Designing an antibody Fv against ferrous iron transport protein A

Target, ferrous iron transport protein A from the PVC group: MTTVHHSHQTHHPAPHHAGVPLTHTRPGQRIRVIAVDAGHALVARLCALGLTPGITAEVVAVGAGPVVLNVMGSRIVLGHGMADQVRVRLAPVASPAR

Starting Fv: VH: QVQLVQSGAEVKKPGSSVKVSCKASGGSLKYSTISWVRQAPGQGLEWMGWIIVEDIITNYAQKFQGRVIITADESSNTAYMELNSLKSEDTAVYYCAKSTLKPLLEGVYRLTLEFEIWGQGTMVTVSS VL: DIVLTQTPLSLPVSLGDQASISCRSSQSVVDSNGNREFHWYLQKPGQSPKLLIYKSSNRASGVPDRFSGSGSGTDFTLKISRVEAEDLGVYFCSQDYFKLTETFGAGTKLELK

Predicted starting complex, target first:
């Protein structure tokens, strides 16, 4: 076999890499956080705000970079540059709020 | 102490548009959400929408979606509400109101929507 | 849509009376962290509304301690322990939990007998 270690590996996203940036969502969508692609300190602080892999949230508004999320009632605005670092996947729609 | 000063009263014909300004003094709108709320004569309060000033993100009440445009200019410390296709039932006092974004991290904020400070109101009369 | 139902719509009082105003939400306005996204405003005659109570029970800056708010879930109450002349006007409840939109109750007019 020719030396594979010298060639470009095909980038094959793992399931947890298959999500999209939060900035590519639309208002009203329910999402699940897949990953936070940031340095360890920032990841820890975002997790303390409830943005951990596996958590679900509702997208309330999307700007030209910023995103407003509702994370179990907590209203978080991710400003320019922050929302791109959160990867998400569409989640099943929760029962309509009563 | 921040104060919100709105533009003066307007008389409009049906089918036209109105644009009301809301200028802050005594503080910046940088970490603010500005909402627009109207009150028809003798009636209660009706929320129209909000804007996050720094990030230029809006959220509109379903009733006004497609007719209302809320904007802000951070450099002039002013927010605006434009209402199009005016009808007689749009006759009301229009208020701007401020809520505070609470910084959590650089570039990350908690959104609050209690209306801490209100403008004086702008009467818009729509009559033929 | 969330509906807020205020009772009573008119509350005649004498100065010095206790006053109690109720507001019921058609759906819970309490988030998963226990935050109550529910507020009270007072509009005095000829004035803009002003914030009185935020998140159910917290007095806004400059609001006297004779005003207190309580409640959770769907049922909220504003109490005034001793009504003063400056307290007259229309009281509105509001919520901003559902989709970060605002809904107001119809108002309760506090007026002299």
């Amino acid at each position: 076999m020719t030396t594979v270690h010298h060639s470009h590996q095909t980038h094959h996203p793992a399931p947890h890499h298959a999500g999209v940036p939060l900035t590519h969502t639309r208002p009203g969508q329910r999402i699940r956080v897949i990953a936070v692609d940031a340095g360890h300190a920032l990841v820890a602080r975002l997790c303390a705000l409830g943005l951990t892999p596996g958590i679900t949230a509702e997208v309330v508004a999307v700007g030209a970079g910023p995103v407003v999320l509702n994370v179990m009632g907590s209203r978080i605005v991710l400003g320019h540059g922050m929302a791109d670092q959160v990867r998400v996947r569409l989640a099943p729609v929760a029962s309509p709020a009563r | 102490q921040v104060q919100l000063v709105q533009s003066g009263a307007e008389v409009k014909k049906p089918g036209s548009s109105v644009k009301v300004s809301c200028k802050a003094s005594g503080g910046s709108l940088k970490y603010s959400t500005i909402s627009w709320v109207r009150q028809a004569p003798g009636q209660g309060l009706e929320w129209m929408g909000w804007i996050i000033v720094e990030d230029i993100i809006t959220n509109y009440a379903q009733k006004f979606q497609g007719r209302v445009i809320i904007t802000a200019d951070e450099s002039s410390n002013t927010a605006y509400m434009e209402l199009n296709s005016l009808k007689s039932e749009d006759t009301a006092v229009y208020y701007c109101a401020k809520s505070t974004l609470k910084p959590l991290l650089e570039g990350v904020y908690r959104l609050t929507l209690e209306f801490e400070i209100w403008g004086q109101g702008t009467m818009v009369t729509v009559s033929s | 849509d969330i509906v807020l139902t205020q009772t009573p719509l008119s509350l005649p009082v004498s100065l010095g009376d206790q006053a109690s105003i109720s507001c019921r939400s058609s759906q819970s306005v309490v988030d998963s962290n226990g935050n109550r996204e529910f507020h009270w405003y007072l509009q005095k005659p000829g004035q803009s509304p002003k914030l009185l109570i935020y998140k159910s029970s917290n007095r806004a800056s400059g609001v006297p301690d004779r005003f207190s708010g309580s409640g959770s879930g769907t049922d909220f109450t504003l109490k005034i322990s001793r009504v003063e002349a400056e307290d007259l006007g229309v009281y509105f409840c509001s919520q901003d939990y559902f989709k970060l939109t605002e809904t107001f109750g119809a108002g309760t007019k506090l007026e002299l007998k």

Antibody residues carry H: or L: for the heavy or light chain, target residues have no prefix, and numbering is sequential along each chain. Every structure and effect on binding here comes from computation, not experiment.

At the starting site, CDR-H3 makes backbone hydrogen bonds with Arg75, Val77 and Gly79 and reaches a helix at Arg45 and Leu49. CDR-H2 covers Ala61, Pro66 and Val68, while the light chain meets Val60, Met72, Gly73 and Arg75. Each design is compared with the baseline, the best Fv up to that point.

1. Problem: H:Tyr109 lies against Val77 and hydrogen-bonds to its backbone, while H:Arg110 grazes Arg75. Is predicted binding lower or higher after H:Y109I/H:R110S? Solution: Lower, so the baseline stays. H:Ile109 keeps the backbone bond, but both this position and H:Ile52 lose their packing against Val77. Uncovering that valine may be the cost, though the two replacements are not separated.

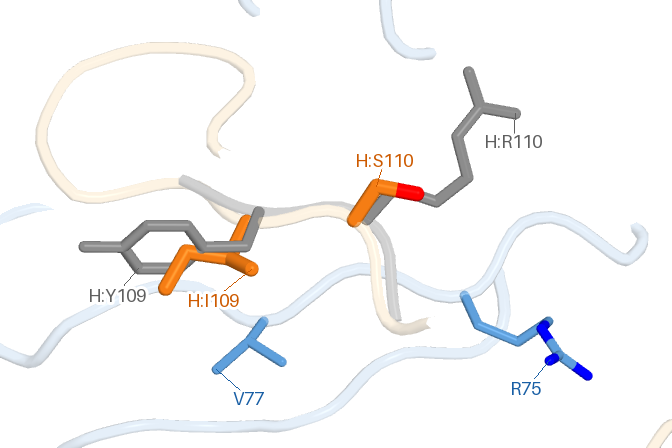
H:Y109I/H:R110S beside Arg75 and Val77, with old side chains gray, new ones orange and target residues blue. Throughout, dashed lines are the polar contacts of just the one model drawn; only those that persist from model to model count as bonds in the text.

2. Problem: H:Leu104 rests on Leu49, and L:Asp31 on Gly73. How would you characterise the effect of H:L104F/L:D31K? Solution: Unfavourable: predicted binding suffers. The phenylalanine still meets Leu49, but the lysine finds no lasting partner. The lost Gly73 contact, the bulkier ring or both could be responsible.

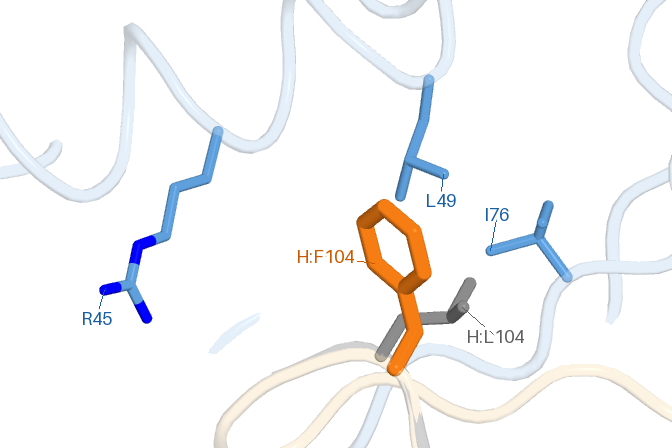
H:L104F with Arg45, Leu49 and Ile76.

3. Problem: L:Lys99 only brushes Val60. Can you check whether L:K99P gives the target a stronger partner than the baseline? Solution: No, an equivalent one is predicted, and a tie leaves the baseline unchanged. Proline makes no steady contact, and L:Lys55 now sits near the like-charged Arg75. The original lysine seems to contribute little here.

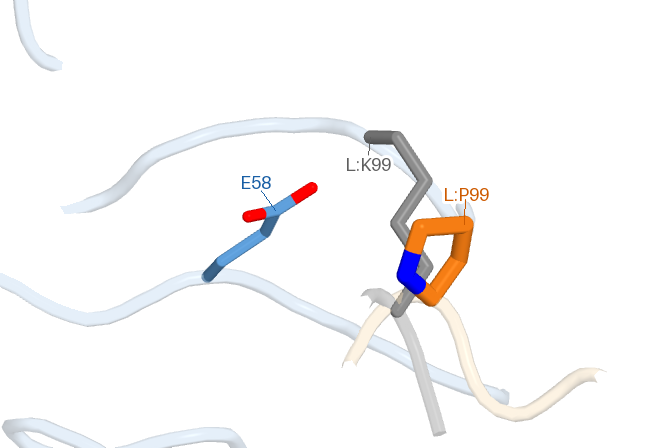
L:K99P with Glu58.

4. Problem: H:Tyr109 covers Val77, and L:Asp96 holds Arg75 through a salt bridge and a backbone hydrogen bond. Hypothetically, would H:Y109I/L:D96Y make this Fv worse or better at binding? Solution: Much worse, by prediction. The complex cannot be modelled reliably, so its contacts are unknown. Removing a countercharge for Arg75 plausibly compounds the loss of the ring over Val77.

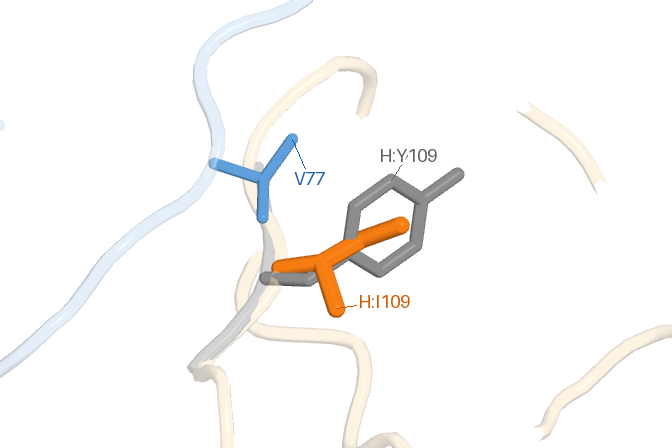
H:Y109I with Val77.

5. Problem: L:Gln27, in CDR-L1, has no persistent contact with the target. Is predicted binding lower or higher after L:Q27Y? Solution: Neither; essentially the same. Tyrosine also finds no partner, which suggests that this position lies outside the working interface. Elsewhere, H:Arg110 comes close to Arg75 without evident penalty.

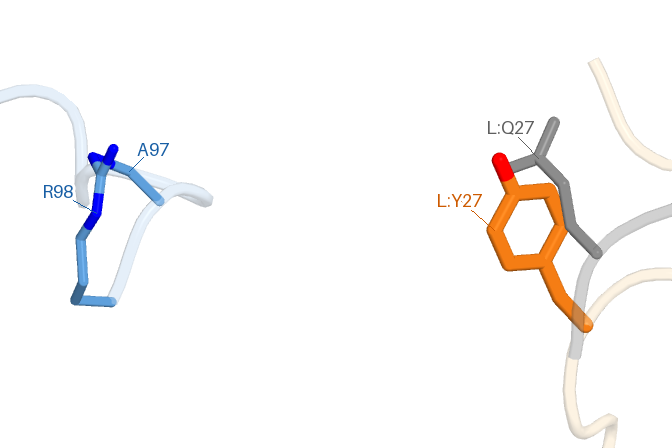
L:Q27Y with the target's Ala97 and Arg98.

6. Problem: H:Asn59, in CDR-H2, just reaches Val60. What is the effect of H:N59K? Solution: Neutral: modelled binding is unaltered. Lysine settles against Val60, presumably through its hydrocarbon stem, but the added contact brings no clear benefit.

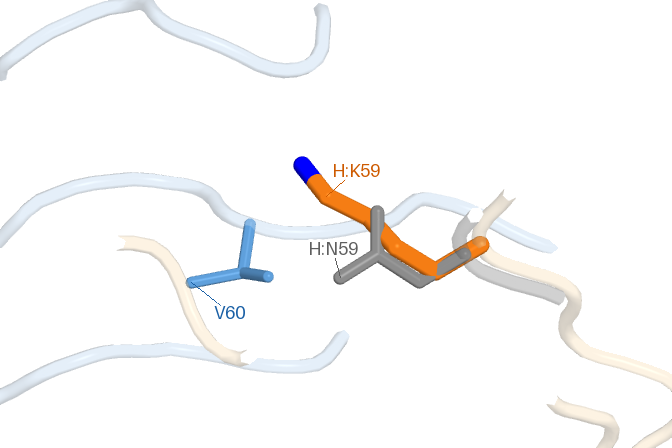
H:N59K with Val60.

7. Problem: H:Leu104 touches Leu49, while H:Leu111 lies along Arg75 and pairs with its backbone. Does H:L104Y/H:L111D give the target a stronger partner? Solution: No, a far weaker one is predicted, with no dependable structure to inspect. Both replacements add polarity where leucines meet the target, and a short, charged aspartate may be costly to bury even near an arginine.

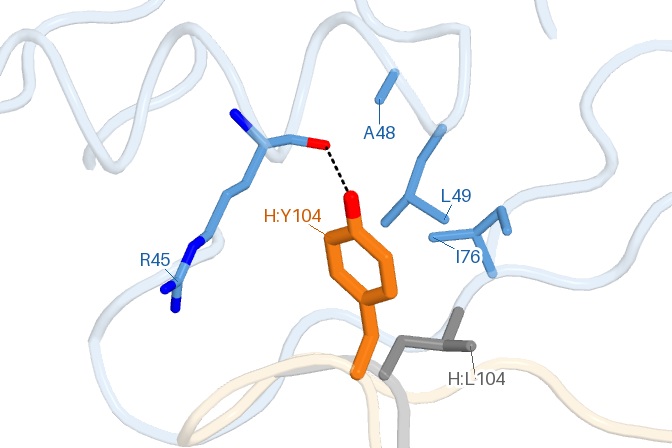
H:L104Y with Arg45, Ala48, Leu49 and Ile76.

8. Problem: H:Thr58 skims Ala61, and H:Leu111 flanks Arg75. Would H:T58L/H:L111K make binding worse or better? Solution: Far worse in the prediction, which leaves the Fv's placement uncertain. Lysine would put a positive charge beside Arg75, a likely source of repulsion, although H:T58L may share the blame.

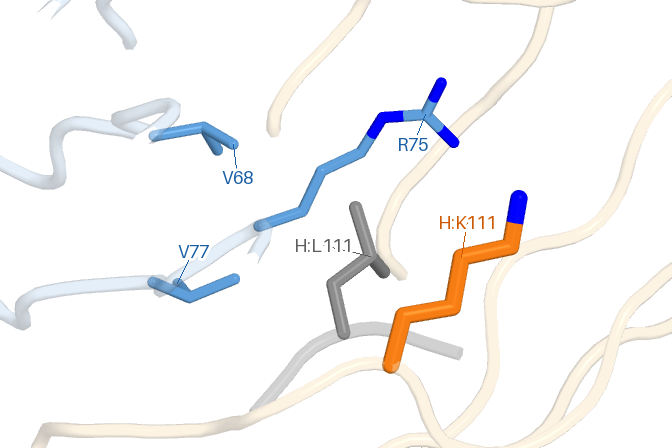
H:L111K with Val68, Arg75 and Val77.

9. Problem: L:Asn33 makes glancing contact with Met72 and Ser74. Is computed binding lower or higher after L:N33R? Solution: Neither; about the same. Arginine only grazes Ser74, while H:Ile57 gains contact with Val62. The long new side chain probably stays mostly in solvent.

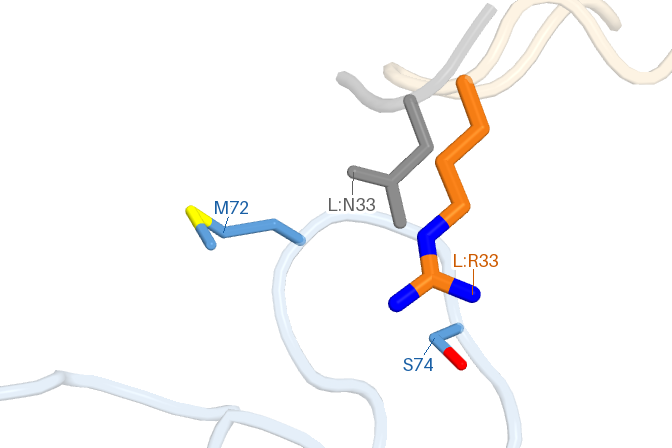
L:N33R with Met72 and Ser74.

10. Problem: H:Arg110 touches Arg75 lightly, and H:Leu111 does so closely. How would you characterise H:R110Q/H:L111E? Solution: Strongly unfavourable: predicted binding suffers, and no trustworthy arrangement emerges. Aspartate, lysine and glutamate at H:111 all accompany large losses. Each comes with another replacement, but the pattern suggests that this position needs a nonpolar side chain.

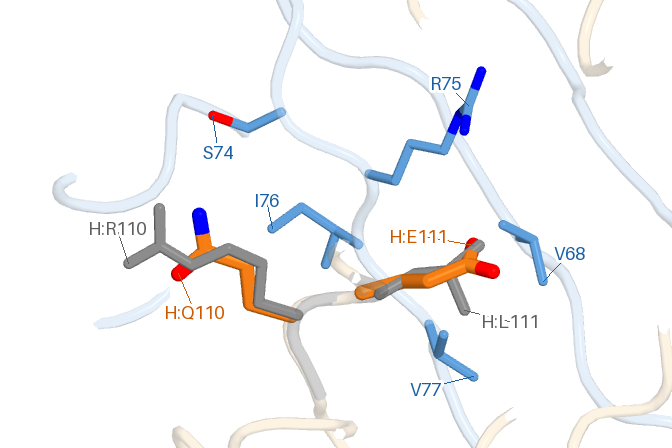
H:R110Q/H:L111E with Val68, Ser74, Arg75, Ile76 and Val77.

11. Problem: H:Ile57 covers Ala61, Pro66 and Val68, while L:Ser32 touches Met72 and hydrogen-bonds to its backbone. Does H:I57L/L:S32D make a stronger partner than the baseline? Solution: No, an equivalent one is expected. Leucine adds Val62 to the existing contacts, while aspartate stays against Met72 but loses the hydrogen bonds. A gain and a loss may cancel, or both may be minor.

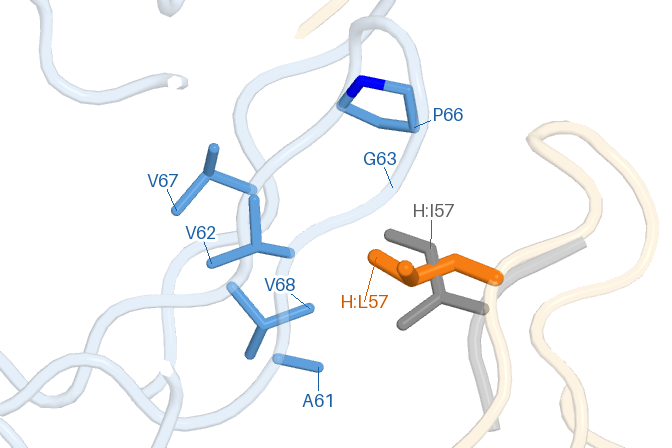
H:I57L with Ala61, Val62, Pro66 and Val68.

12. Problem: H:Ile57 sits on that same patch, and H:Leu105 meets the helix at Arg45 and Leu49. Would H:I57L/H:L105F make binding worse or better? Solution: Better, by prediction, and both replacements enter the baseline. H:Leu57 trades Val68 for Val62, while H:Phe105 keeps the helix contacts and adds Leu42 and Leu46. The larger ring plausibly fills this hydrophobic surface more fully, though it is not tested alone.

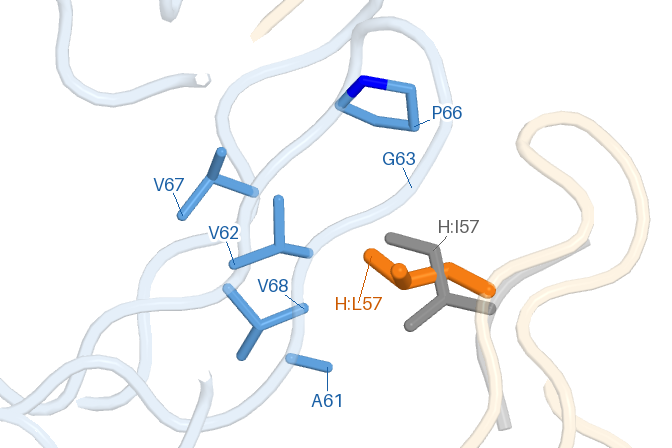
H:I57L amid Ala61, Val62, Gly63, Pro66, Val67 and Val68.

13. Problem: Next to the new phenylalanine, H:Leu104 still leans on Leu49. Is predicted binding lower or higher after H:L104K? Solution: Much lower. Lysine keeps no stable contact with the target. This lone replacement shows that the position matters, probably because Leu49 offers a greasy surface and nothing to compensate a charge.

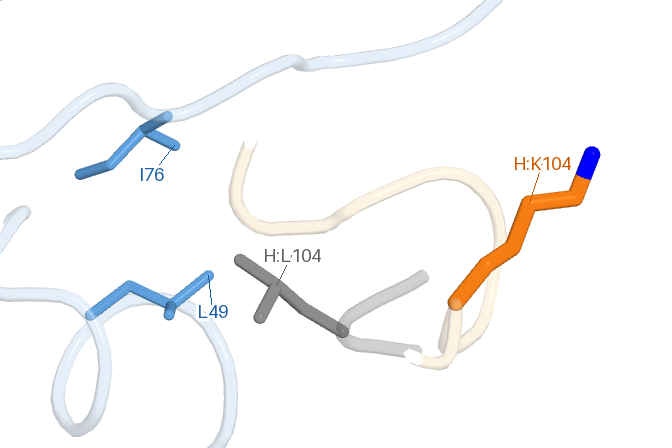
H:L104K with Leu49 and Ile76.

14. Problem: L:Asp31 rests on Gly73, and in this baseline L:Lys99 forms a salt bridge with Glu58. What is the effect of L:D31L/L:K99P? Solution: Favourable: predicted binding improves, and both are carried forward. Proline gives up the salt bridge and lies against Val60 and Arg75. Leucine keeps the Gly73 contact, while L:Ser32 and L:Asn33 gain hydrogen bonds to that glycine's backbone. The light chain seems to fit more snugly. L:K99P alone is neutral on the starting Fv, so the gain may depend on L:Leu31 or on the combined setting.

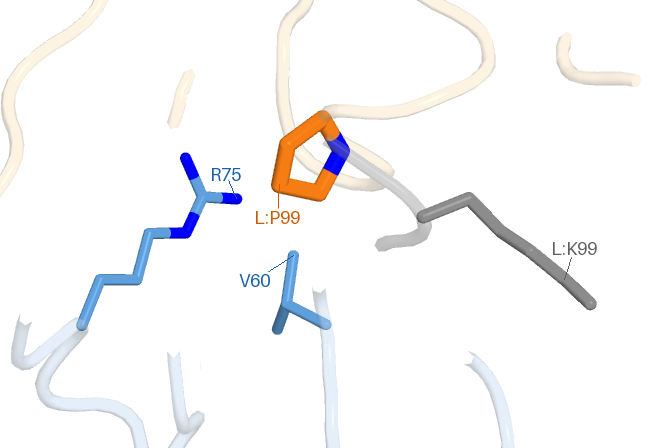
L:K99P with Val60 and Arg75, the old binder superimposed on the new pose.

15. Problem: L:Leu31 contacts Gly73, and L:Tyr97 has a backbone hydrogen bond to Arg75. Does L:L31V/L:Y97F give the target a stronger partner? Solution: No, a comparable one in the model. Valine merely brushes Met72, and L:Ser32 and L:Asn33 lose their bonds to Gly73. L:Phe97 now touches Gly73 and makes a backbone hydrogen bond to Asn70, which may compensate.

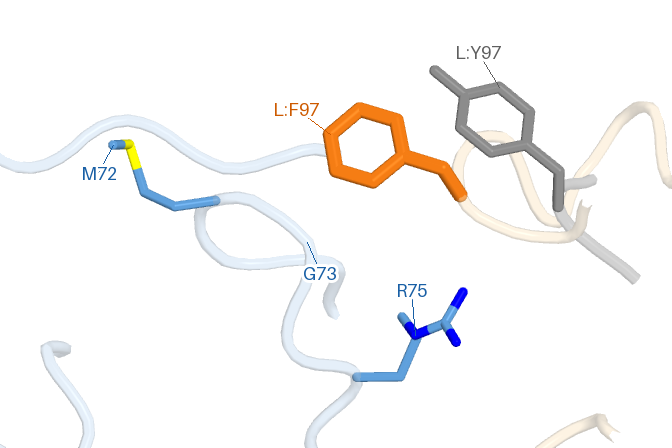
L:Y97F with Met72, Gly73 and Arg75.

16. Problem: In this baseline, L:Phe98 only skims Arg75, and L:Leu100 just reaches Pro27 and Val60. Would L:F98Y/L:L100Y make binding worse or better? Solution: Neither, as computed. L:Tyr98 grazes Glu58, and L:Tyr100 sits more firmly on Val60. This edge of the site appears to tolerate tyrosines without rewarding them.

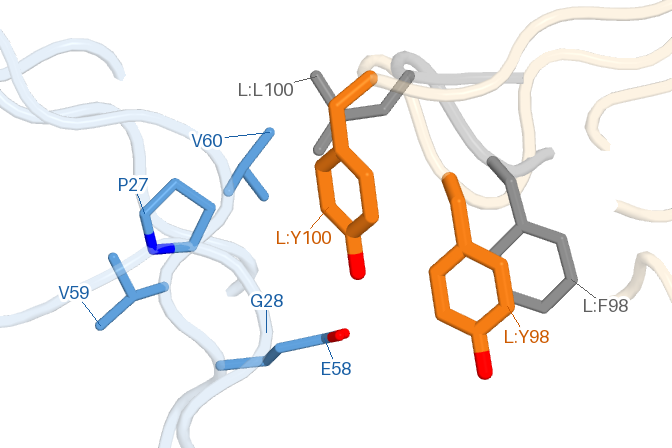
L:F98Y/L:L100Y with Pro27, Gly28, Glu58, Val59 and Val60.

17. Problem: H:Asp55 touches Pro66 and hydrogen-bonds to the backbone of His80. Is predicted binding lower or higher after H:D55V? Solution: Higher, and valine joins the baseline. It loses the hydrogen bond but spans Pro66 and Val77, a nonpolar pair that likely suits it better than a carboxylate. Contacts shift elsewhere too: L:Phe98 gains Glu58 and Val60, while H:Ile52 leaves Val77, L:Pro99 leaves Val60 and L:Tyr97 loses its bond to Arg75.

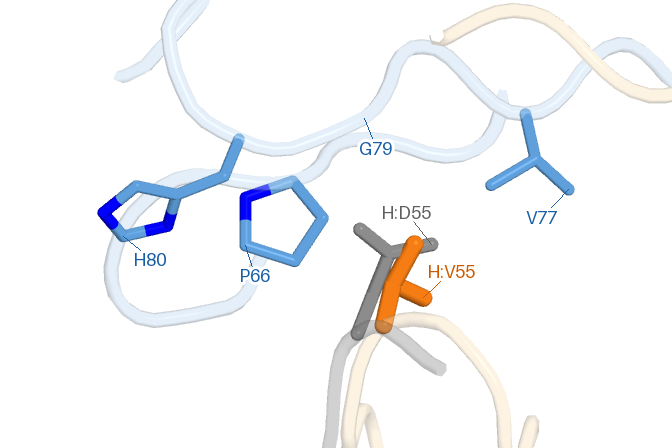
H:D55V with Pro66, Val77, Gly79 and His80.

18. Problem: H:Leu113 makes marginal contact with Arg75, while L:Leu100 now presses on Val60 and Arg75. How would you characterise H:L113E/L:L100S? Solution: Neutral: predicted binding is essentially unaltered, and the baseline stays. Glutamate forms a salt bridge with Arg75 and H:Ile52 returns to Val77, but serine loses touch with the target. The new charge pair may simply offset the lost packing.

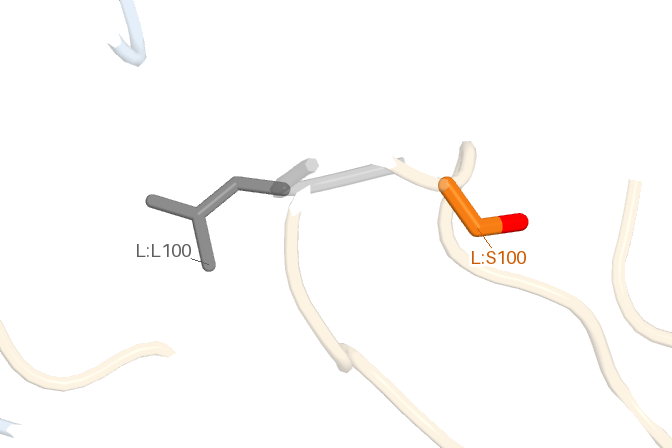
L:L100S, the old binder superimposed on the new pose, with no target residue near enough to draw.

The best Fv is design 17, which carries H:D55V/H:I57L/H:L105F/L:D31L/L:K99P and is predicted to bind far better than the start, with a confidently modelled interface.

Final Fv: VH: QVQLVQSGAEVKKPGSSVKVSCKASGGSLKYSTISWVRQAPGQGLEWMGWIIVEVILTNYAQKFQGRVIITADESSNTAYMELNSLKSEDTAVYYCAKSTLKPLFEGVYRLTLEFEIWGQGTMVTVSS VL: DIVLTQTPLSLPVSLGDQASISCRSSQSVVLSNGNREFHWYLQKPGQSPKLLIYKSSNRASGVPDRFSGSGSGTDFTLKISRVEAEDLGVYFCSQDYFPLTETFGAGTKLELK

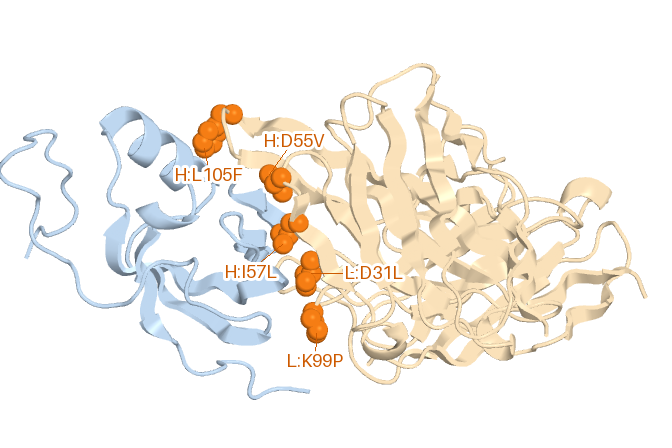
The final complex, with the target pale blue, the binder pale orange and side chains that differ from the start as orange spheres.

The predictions favour a binder that pairs with the target's backbone and surrounds that pairing with hydrophobic side chains. H:Gly107, H:Tyr109 and H:Leu111 supply the hydrogen bonds to Gly79, Val77 and Arg75, while H:Val108 covers Leu78 and Met82. On the helix, the favoured combination is leucine at H:104 and an aromatic ring at H:105. Around Pro66, it is aliphatic side chains at H:55 and H:57.

In the light chain, the favoured design keeps the acidic L:Asp96 and L:Glu37 beside Arg75. It meets the Met72–Gly73 loop with nonpolar L:Leu31 and hydrogen-bonding L:Asn33, and covers Val60 with L:Phe98 and L:Leu100, on either side of L:Pro99.

The predictions argue most directly against lysine at H:104. From paired replacements, they also discourage either charge at H:111 and giving up H:Tyr109 or L:Asp96. An added contact or salt bridge does not guarantee better predicted binding, so weigh each against the packing and hydrogen bonds that the same design loses.